# Designing a minibinder for phosphoglycolate phosphatase

The target is phosphoglycolate phosphatase from Cyanobacteriota.

Target sequence: MNQIIIFDFDGTLADTLHTVVTITNRLSGEFGYSPTNPETLAQIQNLSSWQIIQQSGISRFKLPFLLKRVISELNQDLQQIHLFPTIPEILRQLQKQNYTLYIITSNSKINVITILSRYNLVNYFKNIYSGINLFGKHKIINQLLKQEKIEPQQAIYIGDETRDINAARKSKIKSIAVSWGYNSAEVLARHHPNALISHPSELIAAIETVQGLDN

Starting binder sequence: MKTKKEKREELEAKLGNAFTLGFRMIYDLEELLEDEEFAEENPENKEEARELVRELKKLLREYQKEIKAAEQ

Every structure and every shift in binding described here is computed, not measured.

## Near target I110 and I132

Problem 1. The first round changes E to N at position 12, in binder helix 1, where the glutamate only grazes target S108. Is it worth making?

Solution. Probably not; binding is predicted to fall, so the starting design remains the parent. The variant cannot be placed reliably, and contacts do not explain the drop. Asparagine may support the helix less well.

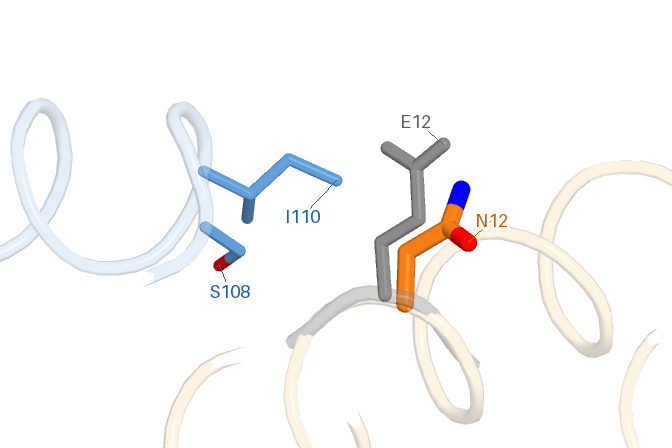
E to N at position 12, with the old side chain gray, the new one orange, and target S108 and I110 blue. In every panel, a dashed line is a polar contact in that particular model; only those that persist from model to model count as bonds in the text.

Problem 2. Binder Q64, in helix 3, hydrogen-bonds to the backbone of target I132. Could Q to D at position 64 weaken the interaction?

Solution. Yes, weaker binding is expected, and the parent stays. No dependable pose emerges. Aspartate is shorter and charged, so it may sit poorly beside this target loop.

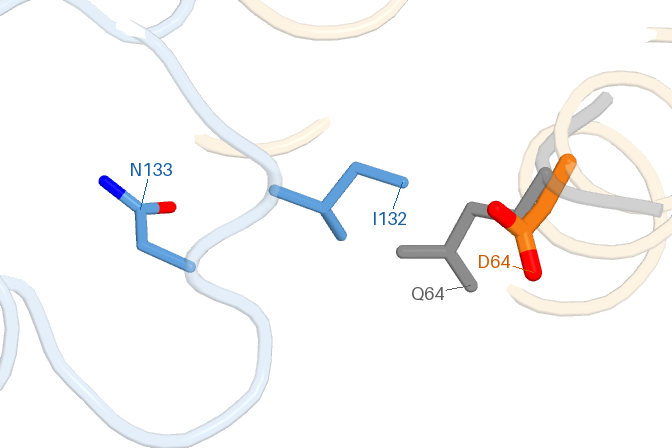
Q to D at position 64, beside target I132 and N133.

## Target E161, Y182 and W50

Problem 3. This round combines R to A at position 24 with L to E at position 29, both in helix 1. Binder R24 forms a salt bridge with target E161 and a hydrogen bond with Y182, while binder L29 rests against target W50. Should the pair be avoided?

Solution. Yes, predicted binding drops sharply, and neither change is kept. There is no reliable pose. Losing a salt bridge and putting charge against an aromatic ring could both hurt, but their effects cannot be separated here.

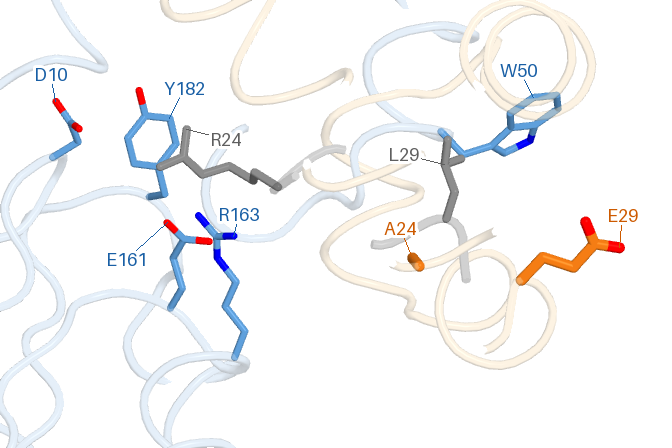
R to A at position 24 and L to E at position 29, overlaid on the parent's pose near target W50, E161 and Y182.

Problem 4. Besides touching target E161 and Y182, binder R24 lies near the target's positively charged R163. Is R to E at position 24 worth pursuing?

Solution. No, it is predicted to bind far worse, and the parent stands. Without a trustworthy pose the reason is an inference: repulsion from target E161 probably outweighs any attraction to R163.

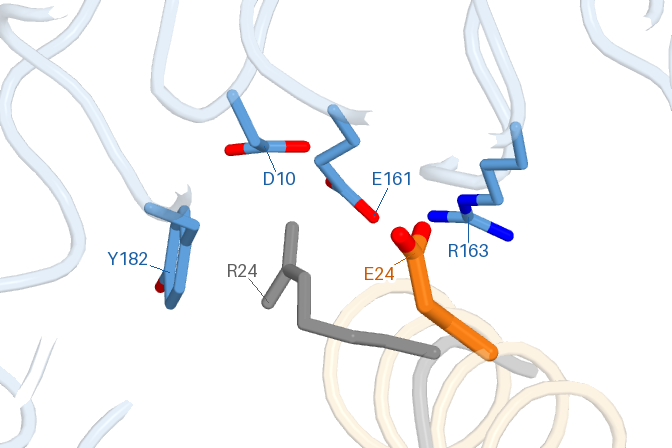
R to E at position 24, overlaid on the parent's pose near target D10, E161, R163 and Y182.

## Target L67 and the I132 loop

Problem 5. Binder L21, in helix 1, leans on target L67. How does L to A at position 21 compare with the parent in predicted affinity?

Solution. It matches the parent closely and is not adopted. The alanine touches target V70, and neighboring contacts shift, with binder L15 reaching target I132. Such adjustments may compensate for the smaller side chain.

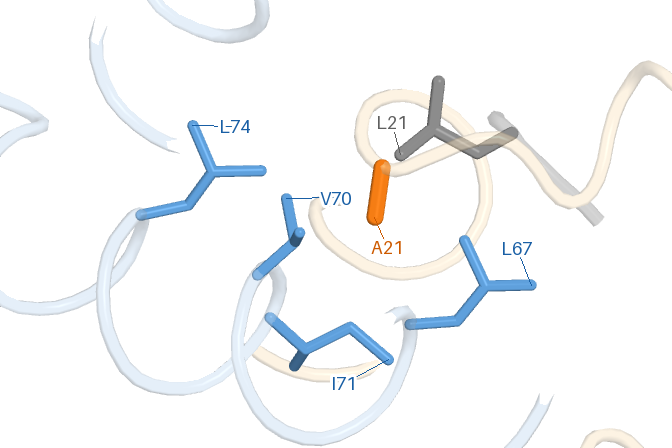
L to A at position 21, with the parent overlaid on the new pose near target L67, V70, I71 and L74.

Problem 6. In helix 1, binder F19 touches target I132, and binder F23 touches target I132, N133 and L134. Claim: F to L at both positions 19 and 23 makes a better binder. Agree or disagree?

Solution. Disagree; computed binding is about equal, and both phenylalanines stay. Binder L19 meets target S106, while binder L23 retains target L134. Smaller hydrophobic groups apparently serve about as well as the rings.

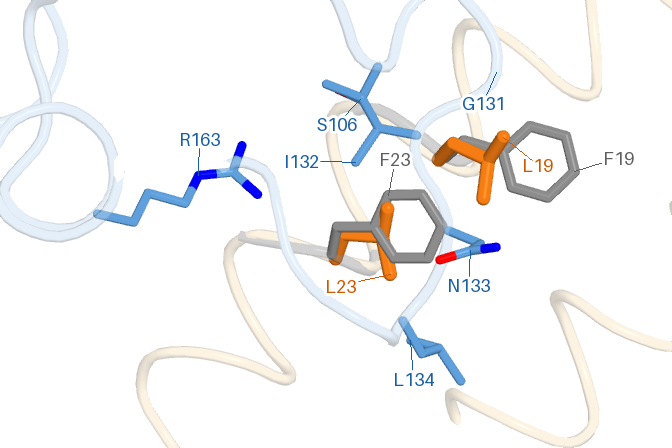
F to L at positions 19 and 23, near target S106, I132, N133 and L134.

Problem 7. Q to I at position 64 replaces the binder amide that bonds to the backbone of target I132. Is it worth it?

Solution. Not for binding; no difference is expected, and the parent is retained. Isoleucine makes no lasting target contact, so the hydrogen bond seems dispensable. Aspartate's earlier penalty more likely reflects its charge or weak helix preference.

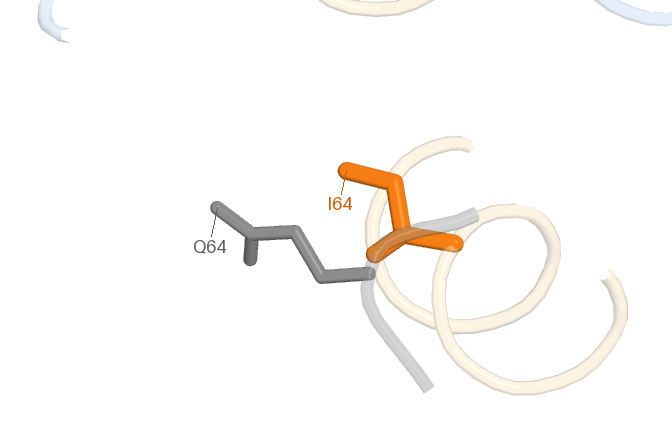
Q to I at position 64, with the parent overlaid on the new pose and no target residue near enough to draw.

## Around target W50 and F135

Problem 8. Binder L32, in helix 1, lies against target W50. Could L to K at position 32 weaken the interaction?

Solution. Unlikely; it is predicted to strengthen it, and this variant becomes the parent. The lysine only brushes target S48 and W50. Elsewhere, binder F23 and L60 gain contact with target F135, and binder E12 gains a backbone hydrogen bond with target S108. The benefit may come from the binder settling differently, since the lysine's own contacts explain little.

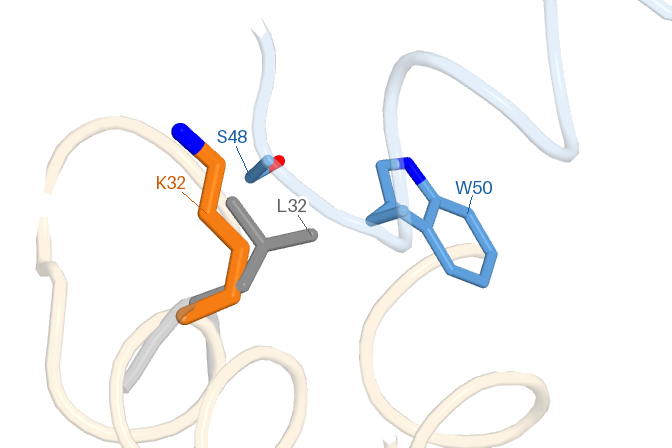
L to K at position 32, beside target S48 and W50.

Problem 9. Binder F23 now touches target I132, L134 and F135, and binder R61, in helix 3, also touches F135. Should F to Y at position 23, together with R to N at position 61, be avoided?

Solution. Yes, modelled binding drops, so the parent stays. The tyrosine hydrogen-bonds to the backbone of target N133 and L134, but binder positions 23, 60 and 61 all lose target F135. The new bonds may not repay that loss or the cost of burying a hydroxyl. Either change could be responsible.

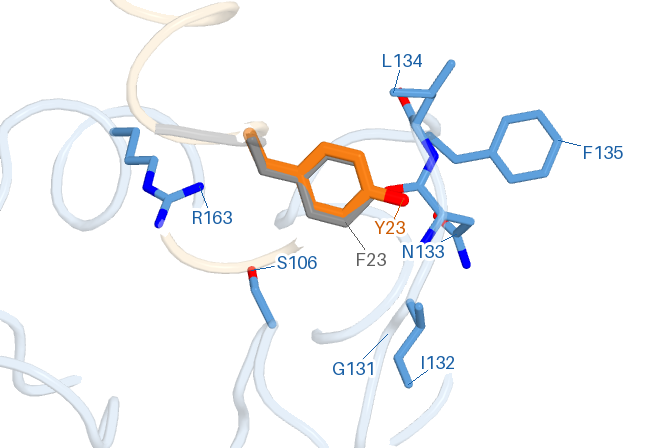
F to Y at position 23, near target I132, N133, L134 and F135.

## The L67 helix and the loops at target D10 and N107

Problem 10. This round pairs L to I at position 21 with E to M at position 55. Binder L21 touches target V20 and L67, while binder E55, in helix 3, scarcely reaches target P64. Is the variant worth pursuing?

Solution. Yes, it is predicted to bind better, and both changes carry forward. Binder I21 keeps target L67, and binder M55 settles against target L63 and P64. Methionine plausibly suits this nonpolar patch better than a charged glutamate, although neither change is tested alone.

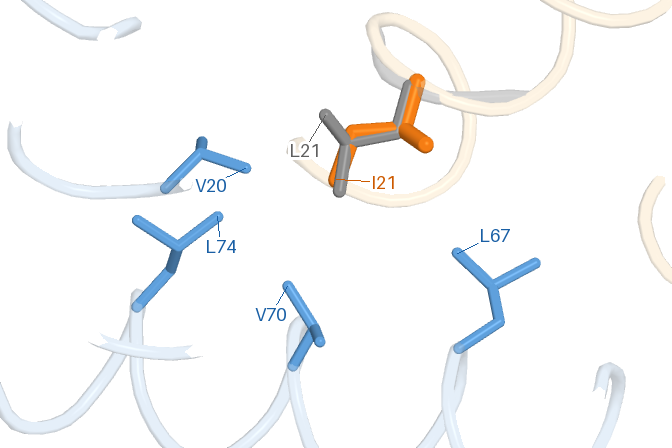
L to I at position 21, among target V20, L67, V70 and L74.

Problem 11. Binder T20, in helix 1, hydrogen-bonds to target D10 and the backbone of N107, while binder F23 rests on target I132, L134 and F135. How does T to V at position 20, plus F to G at position 23, compare with the parent?

Solution. It outperforms the parent in predicted affinity and replaces it. Valine fits against target D10 and N107 without the hydrogen bonds, and glycine merely skims target R163. Binder E12 and L15 gain contacts with target I110 and I132, respectively. Removing the ring may let the helix reseat, or valine may be easier to bury; the credit cannot be divided.

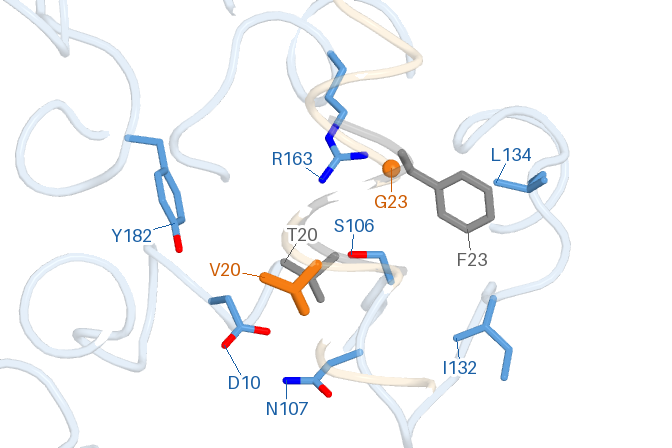
T to V at position 20 and F to G at position 23, near target D10, N107, I132, L134 and R163.

Problem 12. Binder F19 now covers target I132, N133 and L134, and binder I21 contacts target V70 and I71. Claim: F to L at position 19, with I to S at position 21, improves on the parent. Agree or disagree?

Solution. Disagree; predicted binding is far worse, and the pair is dropped. Leucine touches target S106 and I132, while serine hardly reaches target L67. Leucine at 19 and alanine at 21 are each tolerated in earlier variants, so the likelier culprit is serine's polarity in a hydrophobic site, though the parent has since changed.

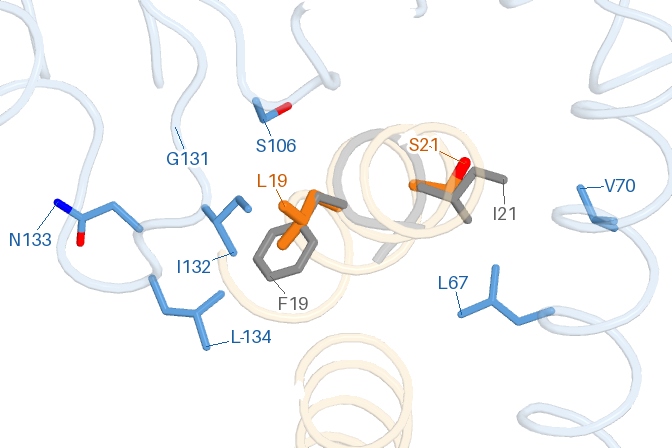
F to L at position 19 and I to S at position 21, near target L67, V70, S106 and I132.

Problem 13. Consider F to N at position 19 with F to M at position 38. Binder F19 lies on target I132, N133 and L134, and binder F38, in helix 2, lies on target W50. Is the pair worth making?

Solution. Not for binding, which is expected to stay similar, so the parent is kept. Asparagine touches target I132 and hydrogen-bonds to the backbone of target S106, while methionine maintains the W50 contact. Neither ring appears essential when its replacement still engages the target.

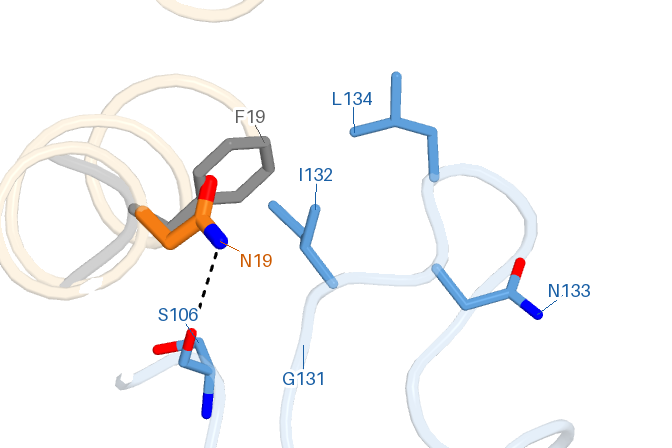
F to N at position 19, near target S106, I132, N133 and L134.

## From target L63 to I81

Problem 14. Binder M55 sits against target L63 and P64. Could M to F at position 55 weaken the interaction?

Solution. Yes, weakening is predicted, and methionine stays. The ring touches target P64, L67 and K68 but leaves L63. Binder E51 loses its salt bridge to target R60, and binder L52 loses target W50 and I53. A rigid ring may displace neighbors that flexible methionine accommodates.

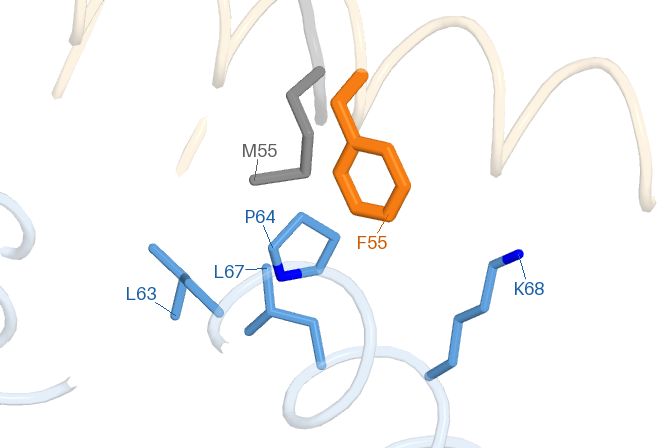
M to F at position 55, beside target L63, P64, L67 and K68.

Problem 15. Binder N17, in helix 1, touches target L74 and hydrogen-bonds to target N111. Should N to F at position 17 be avoided?

Solution. No, it boosts predicted binding and is kept. The ring nestles among target L74, N75, L78, I81 and N111, and binder I21 gains contact with target L74. Filling this partly hydrophobic pocket probably outweighs the lost hydrogen bond.

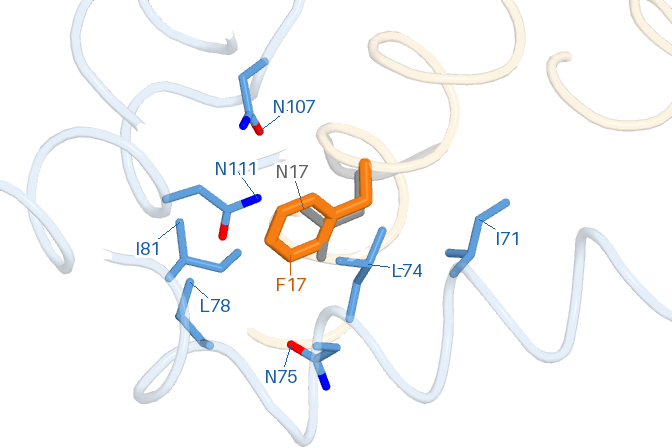
N to F at position 17, among target L74, N75, L78, I81 and N111.

## The whole interface

The best design comes from round 15 and is predicted to bind far better than the start. Its changed residues are F17, V20, I21, G23, K32 and M55.

Final binder sequence: MKTKKEKREELEAKLGFAFVIGGRMIYDLEEKLEDEEFAEENPENKEEARELVRMLKKLLREYQKEIKAAEQ

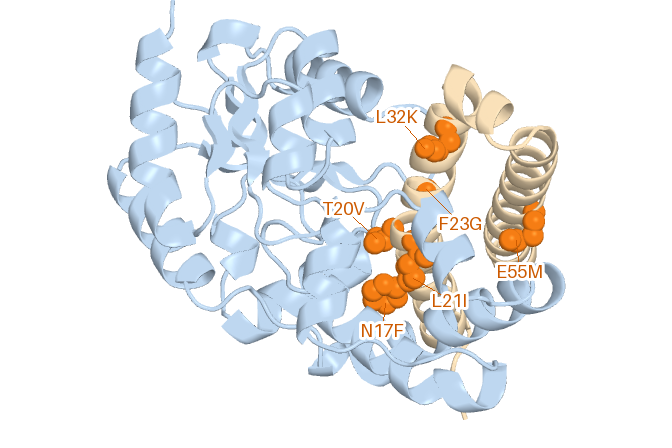
The final complex, with the target pale blue, the binder pale orange, and side chains that differ from the start as orange spheres.

On binder helix 1, the predictions favor an aromatic ring at 17 facing target L74, L78 and I81, a nonpolar residue at 21, and arginine at 24 paired with target E161. Valine at 20 and glycine at 23 are favored as a pair, while position 19 appears tolerant.

Binder L29, F38 and L52 surround target W50 with hydrophobic groups, yet nearby position 32 does better with lysine than leucine. On helix 3, flexible methionine at 55, introduced alongside isoleucine at 21, appears to suit target L63 and P64.

The predictions argue against glutamate at binder position 24, phenylalanine at 55, asparagine at 12 and aspartate at 64. They also disfavor three pairs: alanine at 24 with glutamate at 29, tyrosine at 23 with asparagine at 61, and leucine at 19 with serine at 21. Overall, they favor keeping the salt bridge to target E161 and fitting nonpolar surfaces together over adding hydrogen bonds.